Engineer: The target is a tail assembly chaperone from an uncultured Caudovirales phage: MATTVYDLLDIELSDGTTITLRPLPIKQLRRFMDVINDMQKTENESEDAAMEIFIKAAMICLQTLRPDLANDKDKFEEVVEIPTMMKILEVVGGLKLTDPNLLGAALVGTN

The starting nanobody is: QVQLVESGGGLVQPGRSLRLSCAASGYLFRYLAVAWYRQAPGKQRELVASISSDGDADYADSVKGRFTISRDNGKNTVYLQMNSLKPEDTAVYYCNVPFLNYWGQGTQVTVSS

Where does it sit?

Analyst: Against a largely helical surface, where the target's hydrophobic M39, F54 and M86 lie between a polar stretch at Q40 to E47 and a loop around L97. Numbering is sequential along each chain, with no antibody scheme. All structures here are models, and all outcomes are predicted from them rather than measured.

Engineer: What about D to E at position 54 in CDR2, with Y to S at 102 in CDR3?

Analyst: Predicted affinity is about level. Either acid forms a salt bridge with target K87. The tyrosine only grazes target N44 and E45, so serine, with no lasting contact, seems to give up little. The starting design stays.

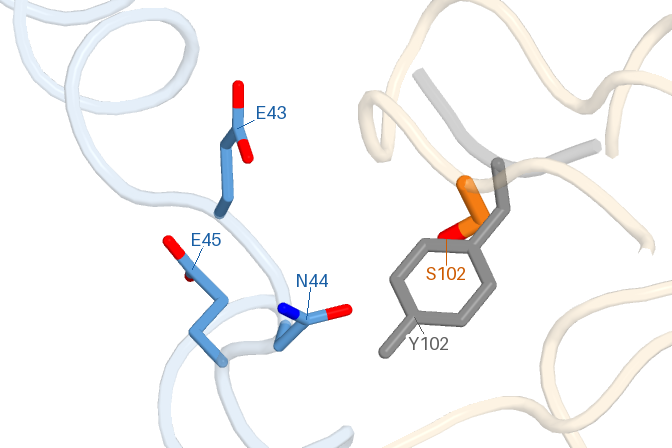
Y to S at binder position 102 near target E43, N44 and E45, with the old side chain gray, the new one orange and target residues blue. The close-ups each come from a single predicted structure, whose polar contacts are dashed; the description keeps to bonds found in a majority of the models.

Engineer: And S to T at position 52 in CDR2?

Analyst: It scores about the same and is not kept. Threonine rests against target T98, where serine has no stable contact, and binder P98 picks up target L103, to no evident benefit.

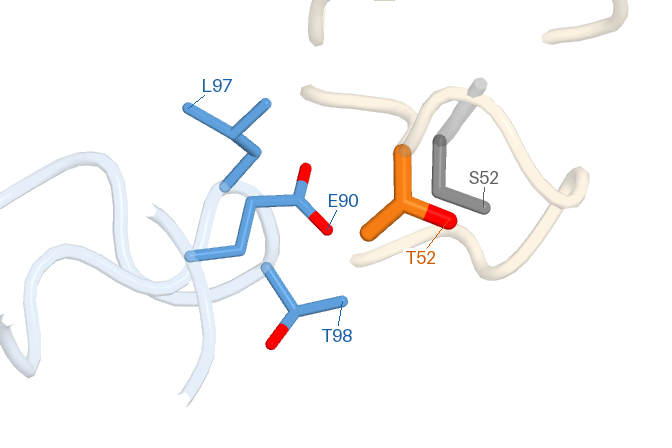
S to T at binder position 52, with target E90, L97 and T98.

Engineer: Y to W at position 102?

Analyst: Predicted binding is stronger, making this the best design so far. Tryptophan lies against target N44 and E47 and hydrogen-bonds to the backbone of E45. Its larger ring and NH donor probably engage a stretch that tyrosine hardly reaches. Nearby, binder L100 gains target A50, and binder W103 gains target E43.

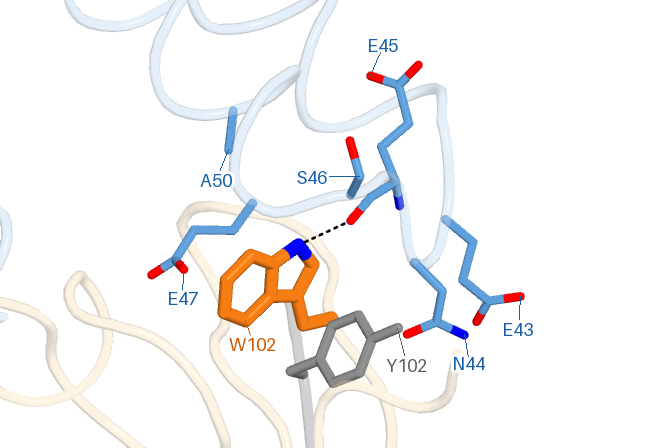
Y to W at binder position 102, beside target N44, E45 and E47.

Engineer: S to R at position 50 in CDR2, with L to Y at 100 in CDR3?

Analyst: This variant underperforms the best design so far in silico and yields no reliable pose. Before the swaps, the serine touches target P100, and the leucine nestles against target M39, A50 and F54. Either larger replacement could crowd the interface.

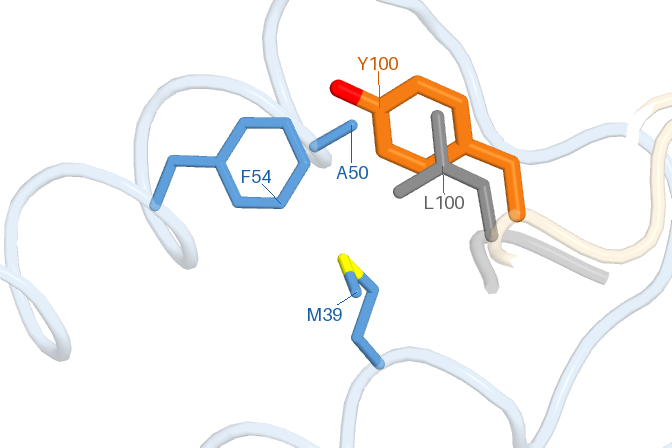
L to Y at binder position 100, with target M39, A50 and F54.

Engineer: S to D at position 52?

Analyst: The prediction hardly moves, so serine stays. It now packs against target T98, which aspartate only brushes, suggesting that this contact matters little.

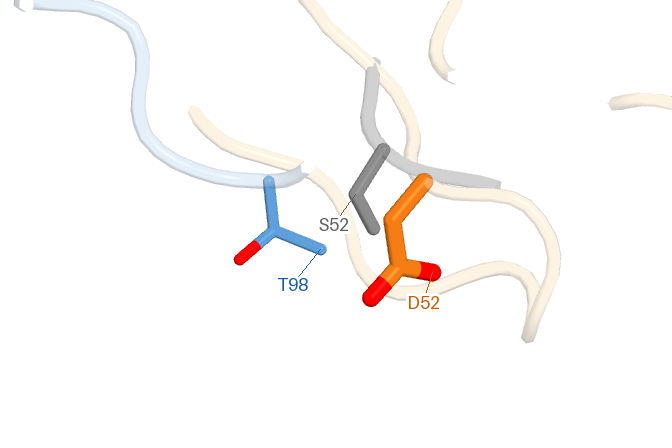
S to D at binder position 52, next to target T98.

Engineer: Y to P at position 27 in CDR1?

Analyst: Predicted affinity rises, and proline joins W102 in the best design so far. It keeps contact with target E47 and I82 but loses M51 and the backbone hydrogen bond to E47, since proline has no backbone NH. Binder L28 gains target A50. Perhaps the rigid ring shapes the loop so that this leucine sits better.

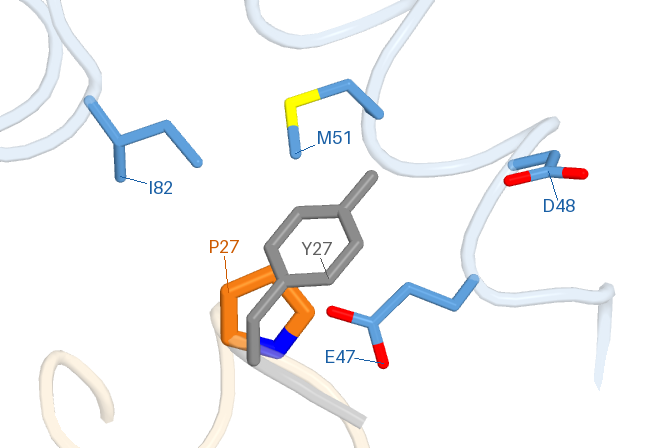
Y to P at binder position 27, with target E47, D48, M51 and I82.

Engineer: L to Y at position 28 in CDR1, with S to P at 50?

Analyst: The pair scores far below the best design so far. Tyrosine reaches target M86, but both it and binder L100 lose target A50. Proline settles against target P100, which serine only skims. The aromatic ring may fit poorly, or proline may distort its strand; the variant cannot separate them.

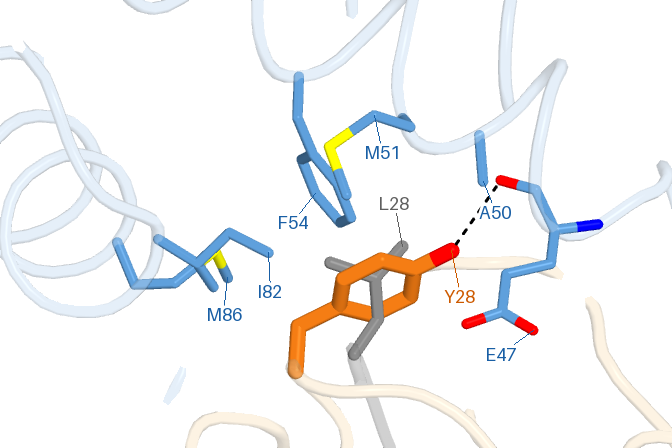
L to Y at binder position 28, among target E47, A50, M51, F54 and M86.

Engineer: S to D at position 52, with W to Y at 102?

Analyst: Predicted binding is much weaker, and no trustworthy pose emerges. The swaps replace the serine touching target T98 and the tryptophan engaging target N44, E45 and E47. Since D52 alone was neutral earlier, losing tryptophan is the likelier cause, though it is not isolated here.

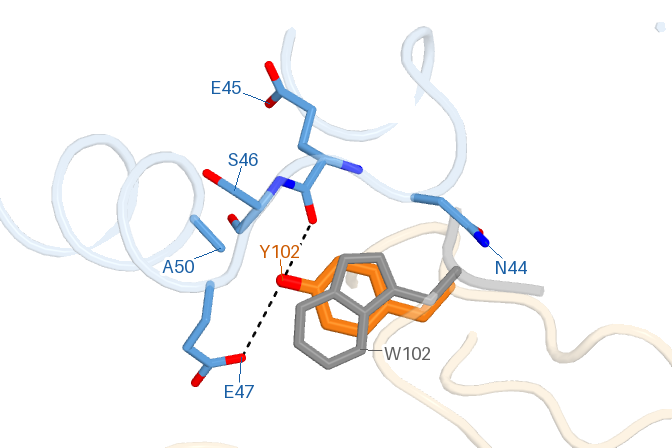
W to Y at binder position 102, alongside target N44, E45 and E47.

Engineer: L to I at position 28, again with W to Y at 102?

Analyst: Predicted affinity falls sharply, with the pose unresolved. The original leucine fits against target E47, A50, M51 and F54. Isoleucine branches closer to the backbone and might fit differently, but the missing tryptophan could also account for the drop.

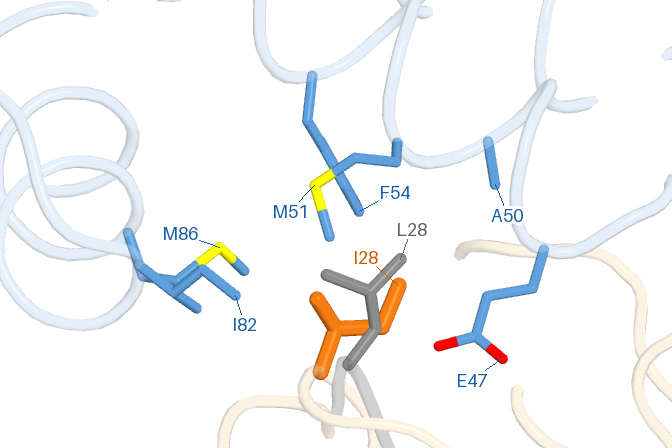
L to I at binder position 28, with target E47, A50, M51 and F54.

Engineer: D to L at position 58 in CDR2, with F to L at 99 in CDR3?

Analyst: This variant outperforms in silico, and both swaps enter the best design so far. Binder L58 meets target P100 and N101, where aspartate has no steady partner. Binder L99 keeps target M39, F54 and L95 but gives up I36, L97 and a backbone hydrogen bond to Q40. Binder S53 also gains a backbone-to-backbone hydrogen bond with target L97. CDR2 plausibly sits better against that loop, though neither swap can take the credit alone.

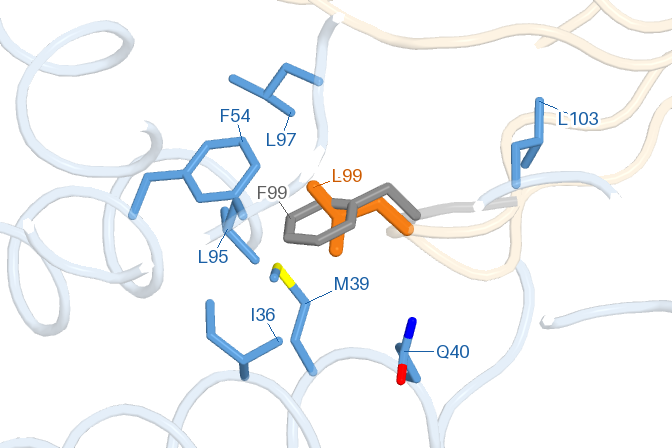
F to L at binder position 99, with target I36, M39, F54, L95 and L97.

Engineer: P back to Y at position 27?

Analyst: Predicted binding weakens, so proline stays. Tyrosine restores hydrogen bonds to target E47 and D48 and touches M51, but binder L28 loses target A50 and M51. The leucine's packing may be worth more than those bonds.

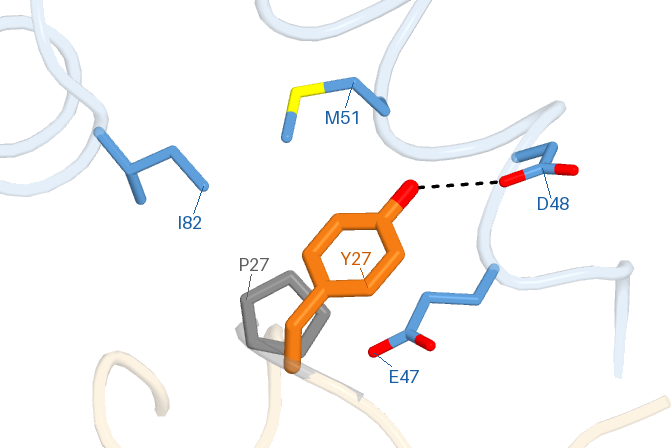
P to Y at binder position 27, near target E47, D48, M51 and I82.

Engineer: L to G at position 28?

Analyst: It scores far below the best design so far, and the pose changes. The backbone hydrogen bond to target E47 survives, but packing against E47, A50, M51 and F54 disappears. This lone swap suggests that the leucine side chain anchors CDR1.

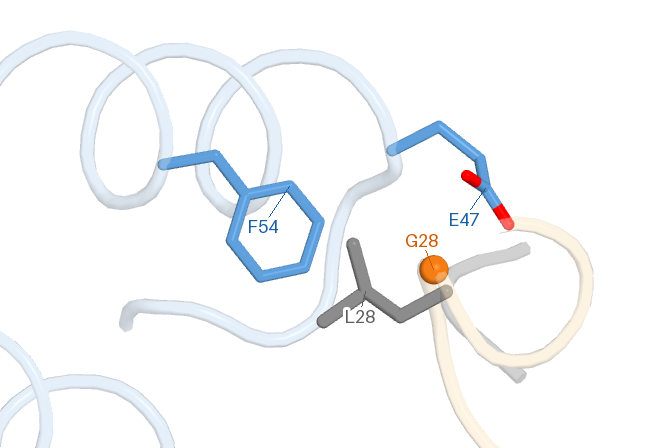
L to G at binder position 28 with target E47 and F54, the old binder overlaid on the new pose.

Engineer: D to L at position 54?

Analyst: Predicted affinity is essentially unchanged, and aspartate stays. Both residues lean on target T98, and binder S52 adds a hydrogen bond to its backbone. The charge appears dispensable.

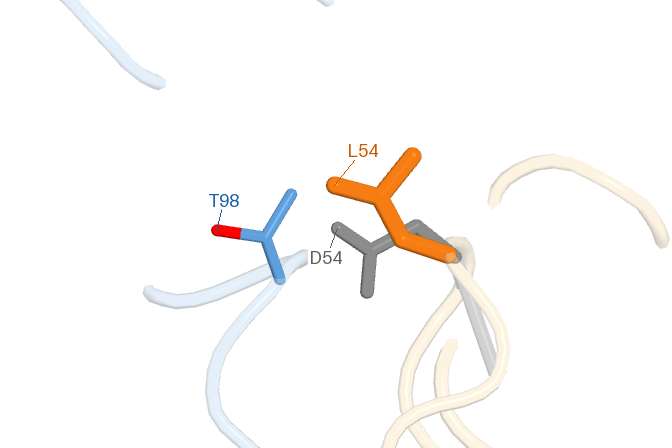
D to L at binder position 54, beside target T98.

Engineer: L to Y at position 32 in CDR1?

Analyst: The variant underperforms badly in silico. Tyrosine still touches target F54, but binder P27, L28 and Y31 lose target E47, A50 and P83, respectively. The bulkier ring probably nudges the loop out of place.

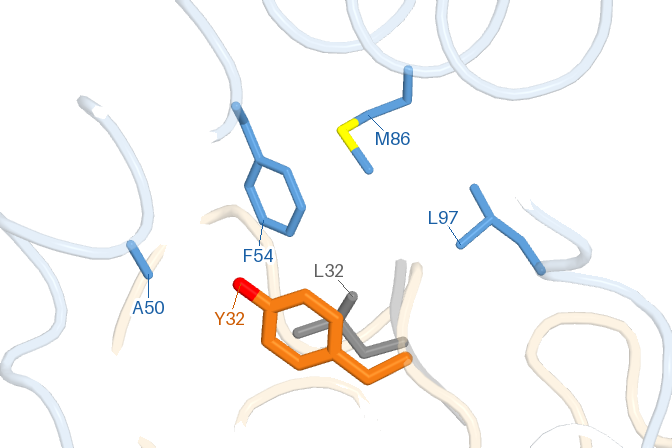
L to Y at binder position 32, with target A50, F54, M86 and L97.

Engineer: D to S at position 56 in CDR2, with N to H at 101 in CDR3?

Analyst: Predicted affinity falls. Serine barely reaches target P100, which aspartate packs against. Histidine keeps the packing on target Q40 and E43 and the backbone pairing with N44, but lacks asparagine's hydrogen bond to the Q40 backbone. Binder S53 also loses its backbone pairing with target L97. Either swap could be responsible.

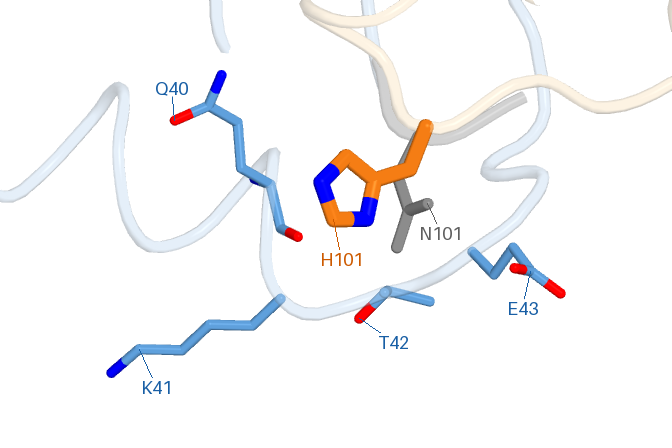
N to H at binder position 101, with target Q40, K41, T42 and E43.

Engineer: G to R at position 26 in CDR1?

Analyst: Predicted binding is far weaker. Arginine packs against target E47, which glycine just grazes, but binder P27 loses target I82 and binder L28 loses target A50. Despite the complementary charge, the loop may need glycine's backbone freedom.

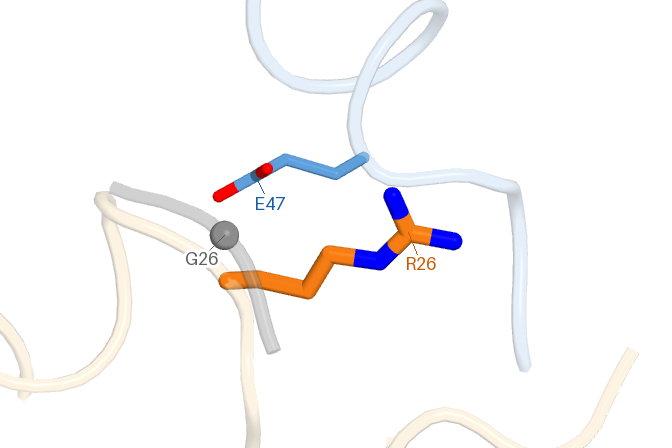
G to R at binder position 26, next to target E47.

Engineer: Which design is best overall?

Analyst: The one carrying P27, L58, L99 and W102. It scores far above the start, with moderate confidence in its modelled interface: QVQLVESGGGLVQPGRSLRLSCAASGPLFRYLAVAWYRQAPGKQRELVASISSDGDALYADSVKGRFTISRDNGKNTVYLQMNSLKPEDTAVYYCNVPLLNWWGQGTQVTVSS

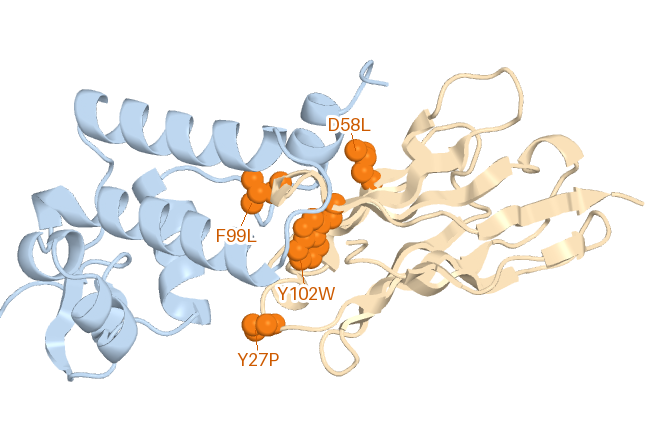
The final complex, with the target pale blue, the binder pale orange and side chains that differ from the start as orange spheres.

Engineer: So what does this target want from a binder?

Analyst: The predictions favor leucine-sized hydrophobic side chains around target F54, supplied by binder positions 28, 32, 99 and 100, with the clearest evidence at 28 and 32. Glycine at 26 and proline at 27 appear to keep L28 seated. Along the target's Q40 to E47 stretch, they favor side chains that hydrogen-bond to its backbone: tryptophan at binder position 102 and, less certainly, asparagine at 101. Leucine at binder position 58 covers target P100, although its benefit appears only together with L99. Binder positions 52 and 54 tolerate the lone swaps tried. The predictions argue against stripping the side chain at 28, adding bulk at 26 or 32, or gaining a contact at the expense of the packing between binder L28 and target A50.